The target is a TIGR02444 family protein from Dasania, or possibly one domain of it: MDNNPFWQYSLTVYRRPAVAELCLQLQDDYGVDINMLLCAAWLASIGQPLTASLLQTLQTESEQWQQQCVQPLREARRFLKHNSSADIYQQAKALELQAEAVQQQRLYLHVRQLPLAAAQQDLLPANVAAYLSGCVADKTVLDQIVQQFTGLLSQHEVTAVNTAANQRV

The starting binder is a nanobody of 113 residues: QVQLVESGGGLVQPGRSLRLSCAASGYTSSSGTRAWYRQAPGKQRELVASILGSGAAYYADSVKGRFTISRDNGKNTVYLQMNSLKPEDTAVYYCNVGFGKYWGQGTQVTVSS

The site is mostly helical and joins two stretches of the target, one around Ala18 to Tyr30 and the other around Gln144 to Gly151. The nanobody's CDR1 reaches the first stretch, CDR2 and CDR3 touch both, and its framework residues Tyr37 and Leu47 lie against the second. Numbering is sequential along each chain and follows no antibody scheme.

All structures and binding outcomes here are computational estimates, and none has been measured. Each mutant is made from, and compared with, the best design so far, called the template. Replacements are always in the nanobody, and the residues they contact belong to the target.

The first mutant is Leu52→Asn, at a CDR2 leucine that rests against target Ala18 and Glu21. It scores below the template and cannot be placed on the target with confidence. Asparagine is close to leucine in size but polar, so it probably makes a poor cover for the alanine methyl and the aliphatic stem of the glutamate.

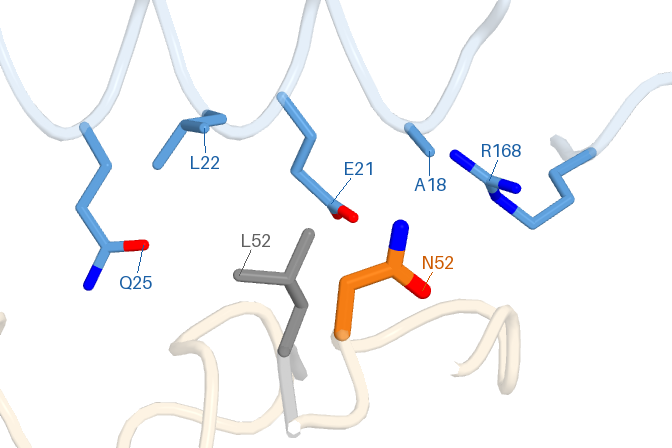
Leu52→Asn, with the old side chain in gray, the new one in orange, and target residues including Ala18, Glu21 and Leu22 in blue. Here and below, any dashes link polar atoms that lie close in one sampled model; some don't hold up in repeat predictions, and the text doesn't count them.

Ala56→Asp changes another CDR2 residue that sits on target Ala18. This mutant comes out behind in the prediction, with no reliable pose. A carboxylate is costly to strip of water, and a methyl group would offer it nothing in return.

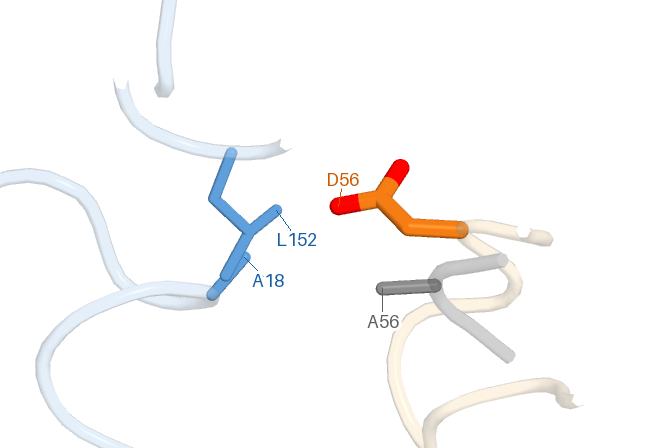
Ala56→Asp beside target Ala18 and Leu152.

In CDR3, Gly100→Leu adds a side chain where the glycine only grazes target Val141. The mutant is inferior by the score, and its placement is uncertain. Leucine would seem a natural partner for valine, but there may be no room for it, or the loop may need glycine's backbone freedom.

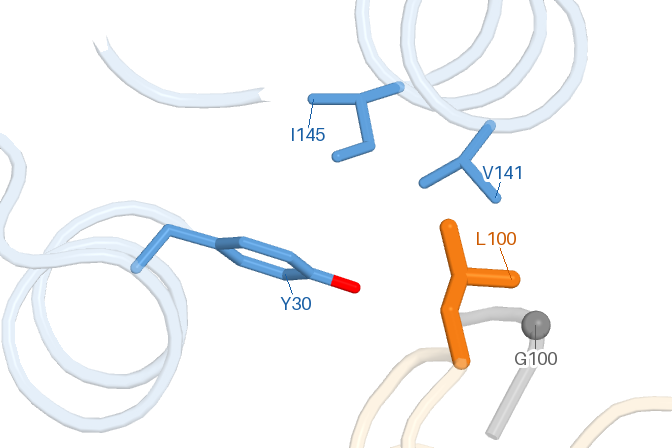
Gly100→Leu with target Tyr30, Val141 and Ile145.

Gly53→Ala, Ser54→Thr and Tyr58→Trp each enlarge a CDR2 residue. Gly53 and Ser54 hydrogen-bond to target Glu21 through their backbones, helped by the serine hydroxyl, while Tyr58 lies over target Gly151. The combination scores below the template and gives no trustworthy contacts. Extra methyl groups could distort the turn around the glutamate, or the indole could be too large, but these effects cannot be separated.

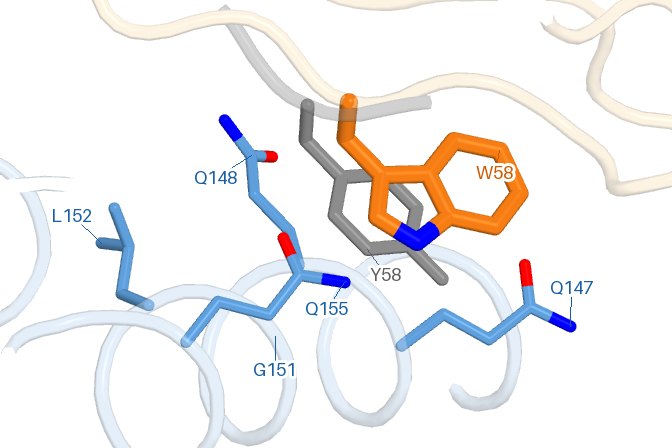
Tyr58→Trp near target Gln148, Gly151, Leu152 and Gln155.

The next mutant combines Ser31→Gln, Thr33→His and Ala56→Met. In CDR1, the Ser31 backbone and the Thr33 side chain hydrogen-bond to target Gln25, and in CDR2 Ala56 touches Ala18. In the prediction the mutant comes out behind, without a well-defined binding mode. All three side chains grow, so crowding is plausible, though no single one can be blamed.

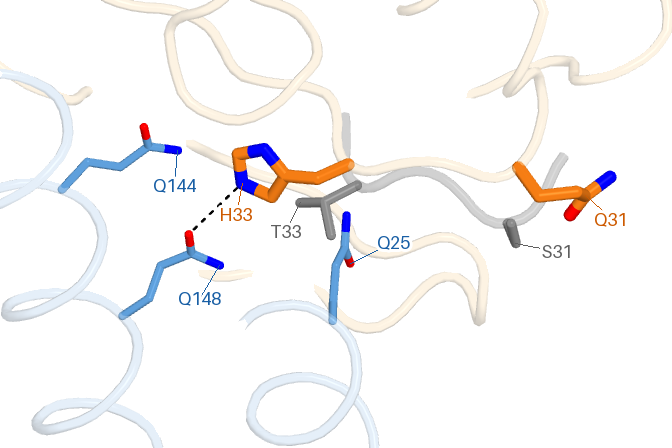
Thr33→His and Ser31→Gln with target Gln25, Gln144 and Gln148.

Gly32→Asn and Gly98→Ile replace two glycines, the first with no steady partner on the target and the second just brushing Tyr30. By the score the pair is inferior, and the model does not settle on a complex. Either replacement might restrict its loop, but the contacts offer no explanation.

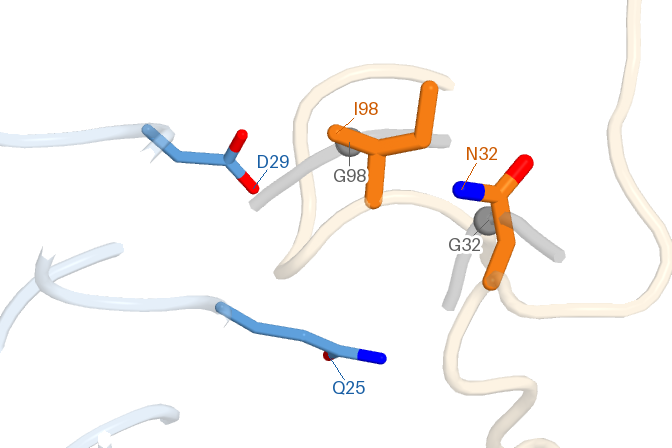
Gly98→Ile and Gly32→Asn with target Gln25 and Asp29.

Gly53→Asp and Ser54→Trp alter the turn that holds target Glu21, and they come with Phe99→Tyr in CDR3. Phe99 nestles among target Leu22, Tyr30, Ile145 and Gln148, and its backbone bonds to Tyr30. This mutant scores below the template, and its docking is unreliable. The aspartate may repel Glu21, the tryptophan may crowd the turn, and the tyrosine would bring a hydroxyl into largely nonpolar surroundings.

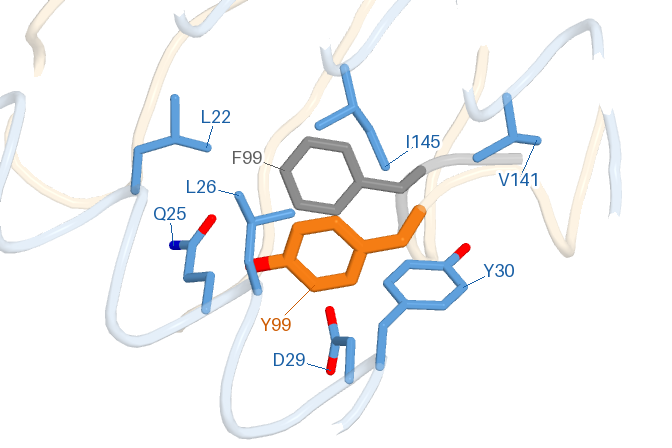
Phe99→Tyr in superposed models, among target residues including Leu22, Tyr30 and Ile145.

Ser50→Pro, Tyr58→Lys and Gly98→Glu are made together. Ser50 hydrogen-bonds to target Gln148, Tyr58 covers Gly151, and Gly98 lightly touches Tyr30. The mutant comes out behind in the prediction and has no dependable interface. Proline cannot make the serine's hydrogen bond and may disturb the strand, while lysine lacks a flat ring and glutamate adds charge near target Asp29. Any of these could contribute.

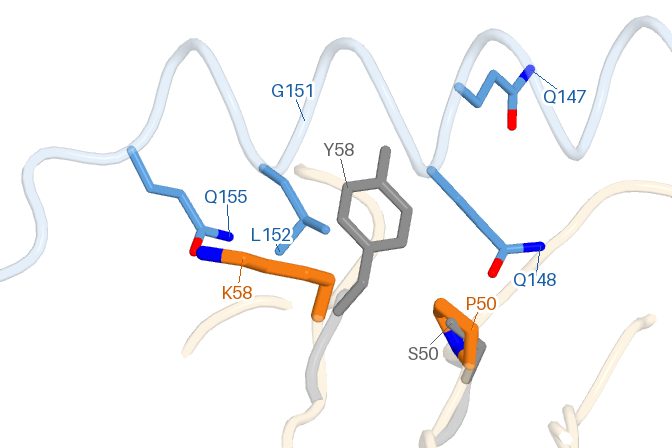
Tyr58→Lys and Ser50→Pro in superposed models, near target Gln147, Gln148 and Gly151.

Ser54→Lys changes only the serine whose hydroxyl and backbone both engage target Glu21. It is inferior by the score, and no convincing pose emerges. One might expect a salt bridge, but a short hydroxyl already in place probably serves this geometry better than a long, flexible amine.

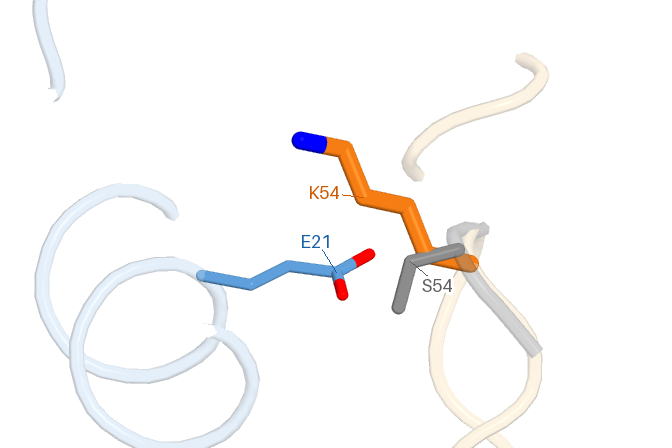
Ser54→Lys beside target Glu21.

Thr33→Tyr is paired with Gly98→Ile, replacing the threonine that bonds to target Gln25 and the glycine at the edge of Tyr30. The pair scores below the template, which is still the starting nanobody. Its position on the target is unresolved, so it is only a guess that the added bulk does not fit among the surrounding side chains.

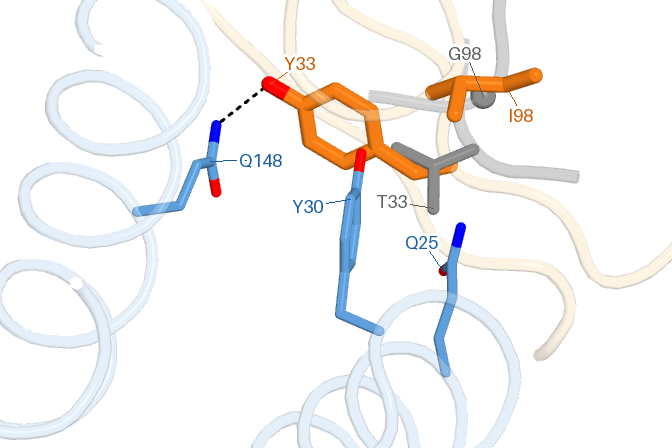
Thr33→Tyr and Gly98→Ile with target Gln25, Tyr30 and Gln148.

Another mutant combines Leu52→Phe, Gly98→Ile and Phe99→Val. Leu52 rests on target Ala18 and Glu21, Gly98 skims Tyr30, and Phe99 fills the space among Leu22, Tyr30, Ile145 and Gln148. This one comes out ahead in the prediction and becomes the template, with all three replacements kept.

The nanobody shifts on the target. Phe52 retains the leucine's partners and also reaches Leu152, while Ile98 lies against Gln25. Val99 contacts Gln144, Ile145 and Gln148, and its backbone hydrogen-bonds to Gln25 and Tyr30. Elsewhere in the nanobody, Thr33 gains a hydrogen bond to Glu21, the Leu47 backbone bonds to Gln147, and Lys101 settles against Tyr30, although Ser54 loses its bonds to Glu21.

Ile98 was present in two losing mutants, both of which kept Leu52 and Phe99. Perhaps the smaller residue at 99 lets CDR3 reseat and accommodate the isoleucine, but the credit belongs to the three as a set.

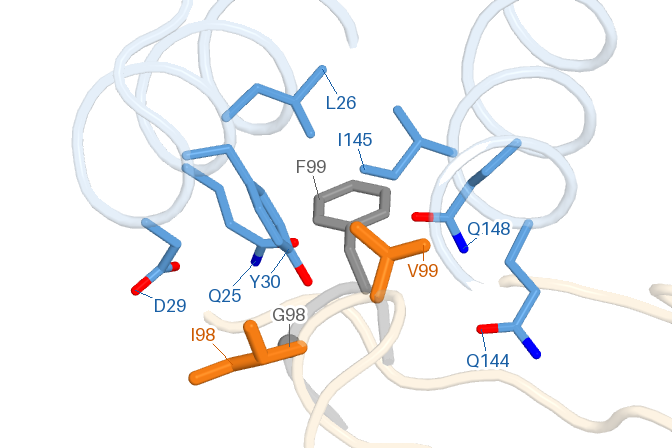
Phe99→Val and Gly98→Ile in superposed models, with target residues including Gln25, Tyr30, Ile145 and Gln148.

On this template, Ser31→Ile and Ala57→Thr change two peripheral residues that make glancing contact with target Glu21 and Gln155, respectively. The mutant is superior by the score, and both replacements are carried forward. Ile31 still only brushes Glu21, Thr57 brushes Gln155 and Val158, and nanobody Val99 loses its packing against Gln148. These contacts do not account for the gain.

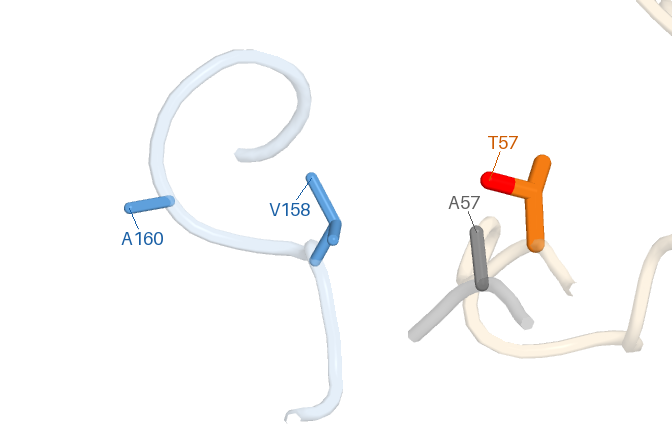
Ala57→Thr near target Val158 and Ala160.

Tyr58→His replaces a ring that now lies across target Gly151 and Gln155. The mutant scores far below the template and has no credible pose. A glycine in a helix leaves a shallow patch that a broad ring can cover, and the smaller, more polar imidazole probably covers it poorly. Because this is a single replacement, the loss points directly to position 58.

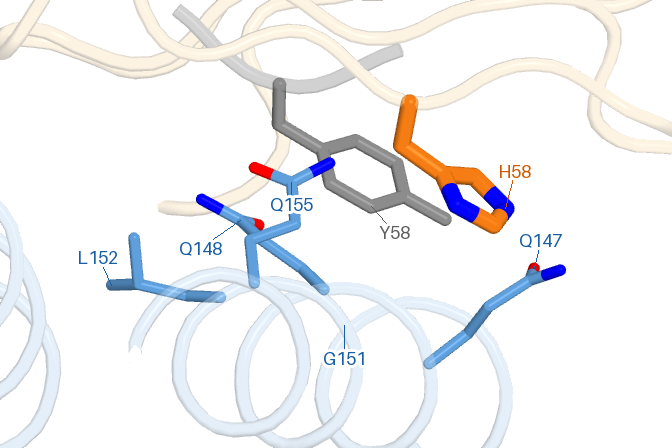
Tyr58→His with target residues including Gly151, Leu152 and Gln155.

Next come Ser50→Arg, Gly55→Asp and Ile98→Val. Ser50 bonds to target Gln148, Gly55 has no persistent contact, and Ile98 now rests on both Gln25 and Asp29. In the prediction this mutant comes out far behind, and its contacts cannot be read reliably. Arginine may be too long for the serine's place, and valine would trim the packing at 98, though the aspartate could matter too.

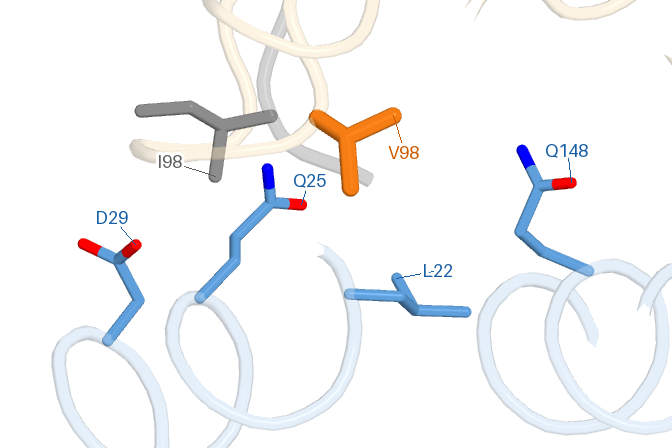
Ile98→Val in superposed models, with target Leu22, Gln25, Asp29 and Gln148.

Gly100→Ser returns to the CDR3 glycine, now in light contact with target Tyr30, Val141 and Gln144. The mutant is far inferior by the score, with no secure placement. Both a large nonpolar side chain and a small polar one have lost here, on different templates. That suggests a tight space or a backbone conformation suited to glycine.

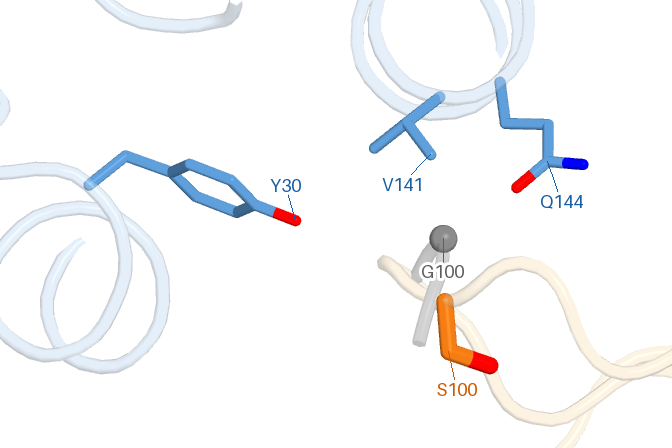
Gly100→Ser among target Tyr30, Val141 and Gln144.

Ser54→Tyr, Thr57→Ser and Tyr58→Asp all fall in CDR2. Ser54 now sits loosely by target Pro17, Ala18, Glu21, Glu157 and Thr159, Thr57 grazes Gln155 and Val158, and Tyr58 covers Gly151 and Gln155. The mutant scores far below the template, leaving the complex ill defined. Loss of the ring at 58 is a reasonable suspect given the histidine result, but it is not isolated here.

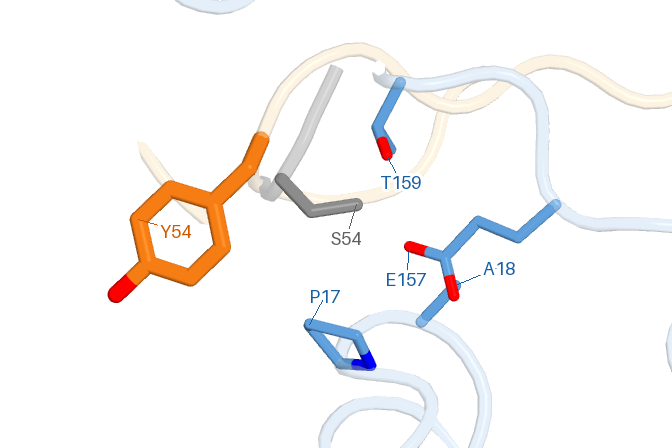
Ser54→Tyr in superposed models, with target Pro17, Ala18, Glu157 and Thr159.

Gly55→Gln, Tyr59→Gln and Ile98→Lys make up the next mutant. Gly55 has no regular partner, the Tyr59 backbone bonds to target Gln155, and Ile98 leans on Gln25 and Asp29. The combination comes out far behind in the prediction and yields no pose to rely on. Lysine could in principle pair with Asp29, but it gives up the isoleucine's compact packing surface, and the glutamines may unsettle CDR2.

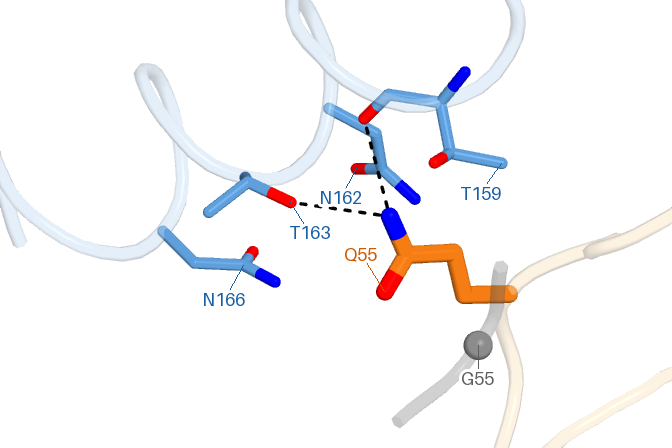
Gly55→Gln near target Thr159, Asn162, Thr163 and Asn166.

Thr33→Tyr is made alone, at a threonine whose contact is now a backbone hydrogen bond to target Glu21. The mutant scores far above the template and takes its place. Tyr33 both packs against target Gln148 and hydrogen-bonds to it. Nanobody Val99 regains its contact with that glutamine, while Lys101 loses its packing against target Asp29, though it has a salt bridge to it in this model.

Tyrosine probably suits the position because it is long enough to reach Gln148, offering a ring to the side chain and a hydroxyl to its amide. The same replacement lost when paired with Gly98→Ile in the starting nanobody. That mutant differs from this one only at 31, 52, 57 and 99, so the benefit appears to depend on some of those changes, perhaps through the shifted pose.

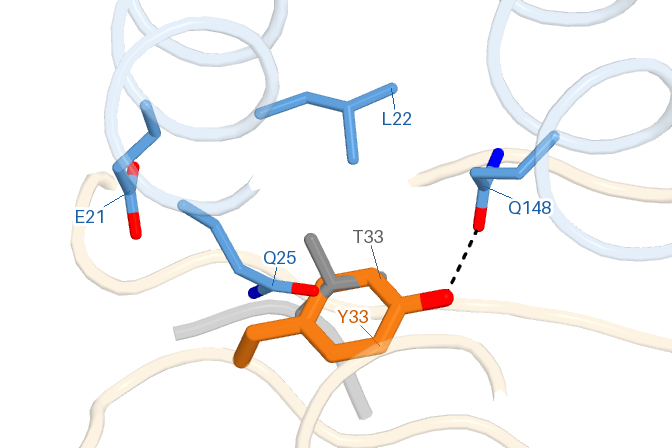
Thr33→Tyr with target Glu21, Leu22, Gln25 and Gln148.

This is the best design of the run, far superior to the start by the score and with a confidently predicted interface. It carries Ser31→Ile, Thr33→Tyr, Leu52→Phe, Ala57→Thr, Gly98→Ile and Phe99→Val.

Its sequence is: QVQLVESGGGLVQPGRSLRLSCAASGYTSSIGYRAWYRQAPGKQRELVASIFGSGATYYADSVKGRFTISRDNGKNTVYLQMNSLKPEDTAVYYCNVIVGKYWGQGTQVTVSS

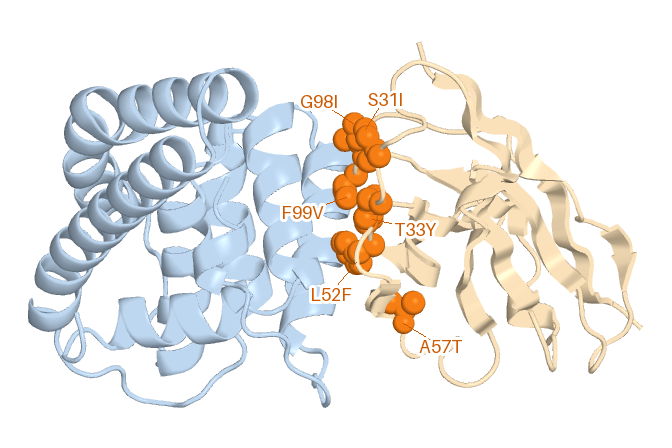
The whole final complex, with the target in pale blue, the nanobody in pale orange, and side chains that differ from the start as orange spheres.

The predictions favor a binder that spans both helical stretches and closes around target Gln148. That means a tyrosine at 33 and a small hydroxyl at 50 to hydrogen-bond to it, with Leu47 and Val99 packed alongside and framework Tyr37 and Trp103 against neighbouring target Gln144. In CDR2 they favor broad aromatic rings, with Phe52 bridging target Ala18, Glu21 and Leu152, and Tyr58 covering Gly151, Leu152 and Gln155. Small residues at 53 and 54 present their backbones to target Glu21, and the Thr57 backbone bonds to Gln155. In CDR3 the favored arrangement is a branched, nonpolar Ile98 against target Gln25 and Asp29, a compact Val99 with its backbone bonded to Gln25 and Tyr30, a glycine at 100, and Lys101 paired with Asp29.

The single replacements argue against a small polar residue at 52, lysine at 54, an acid at 56, histidine at 58 and added side chains at 100. Every mutant that introduces a charged residue scores below its template, even where an opposite charge lies nearby, although most carry other changes too. Predicted binding instead improves with uncharged side chains that fit together, and the added bulk at 33 and 98 is favored here only in designs that also have Phe52 and Val99.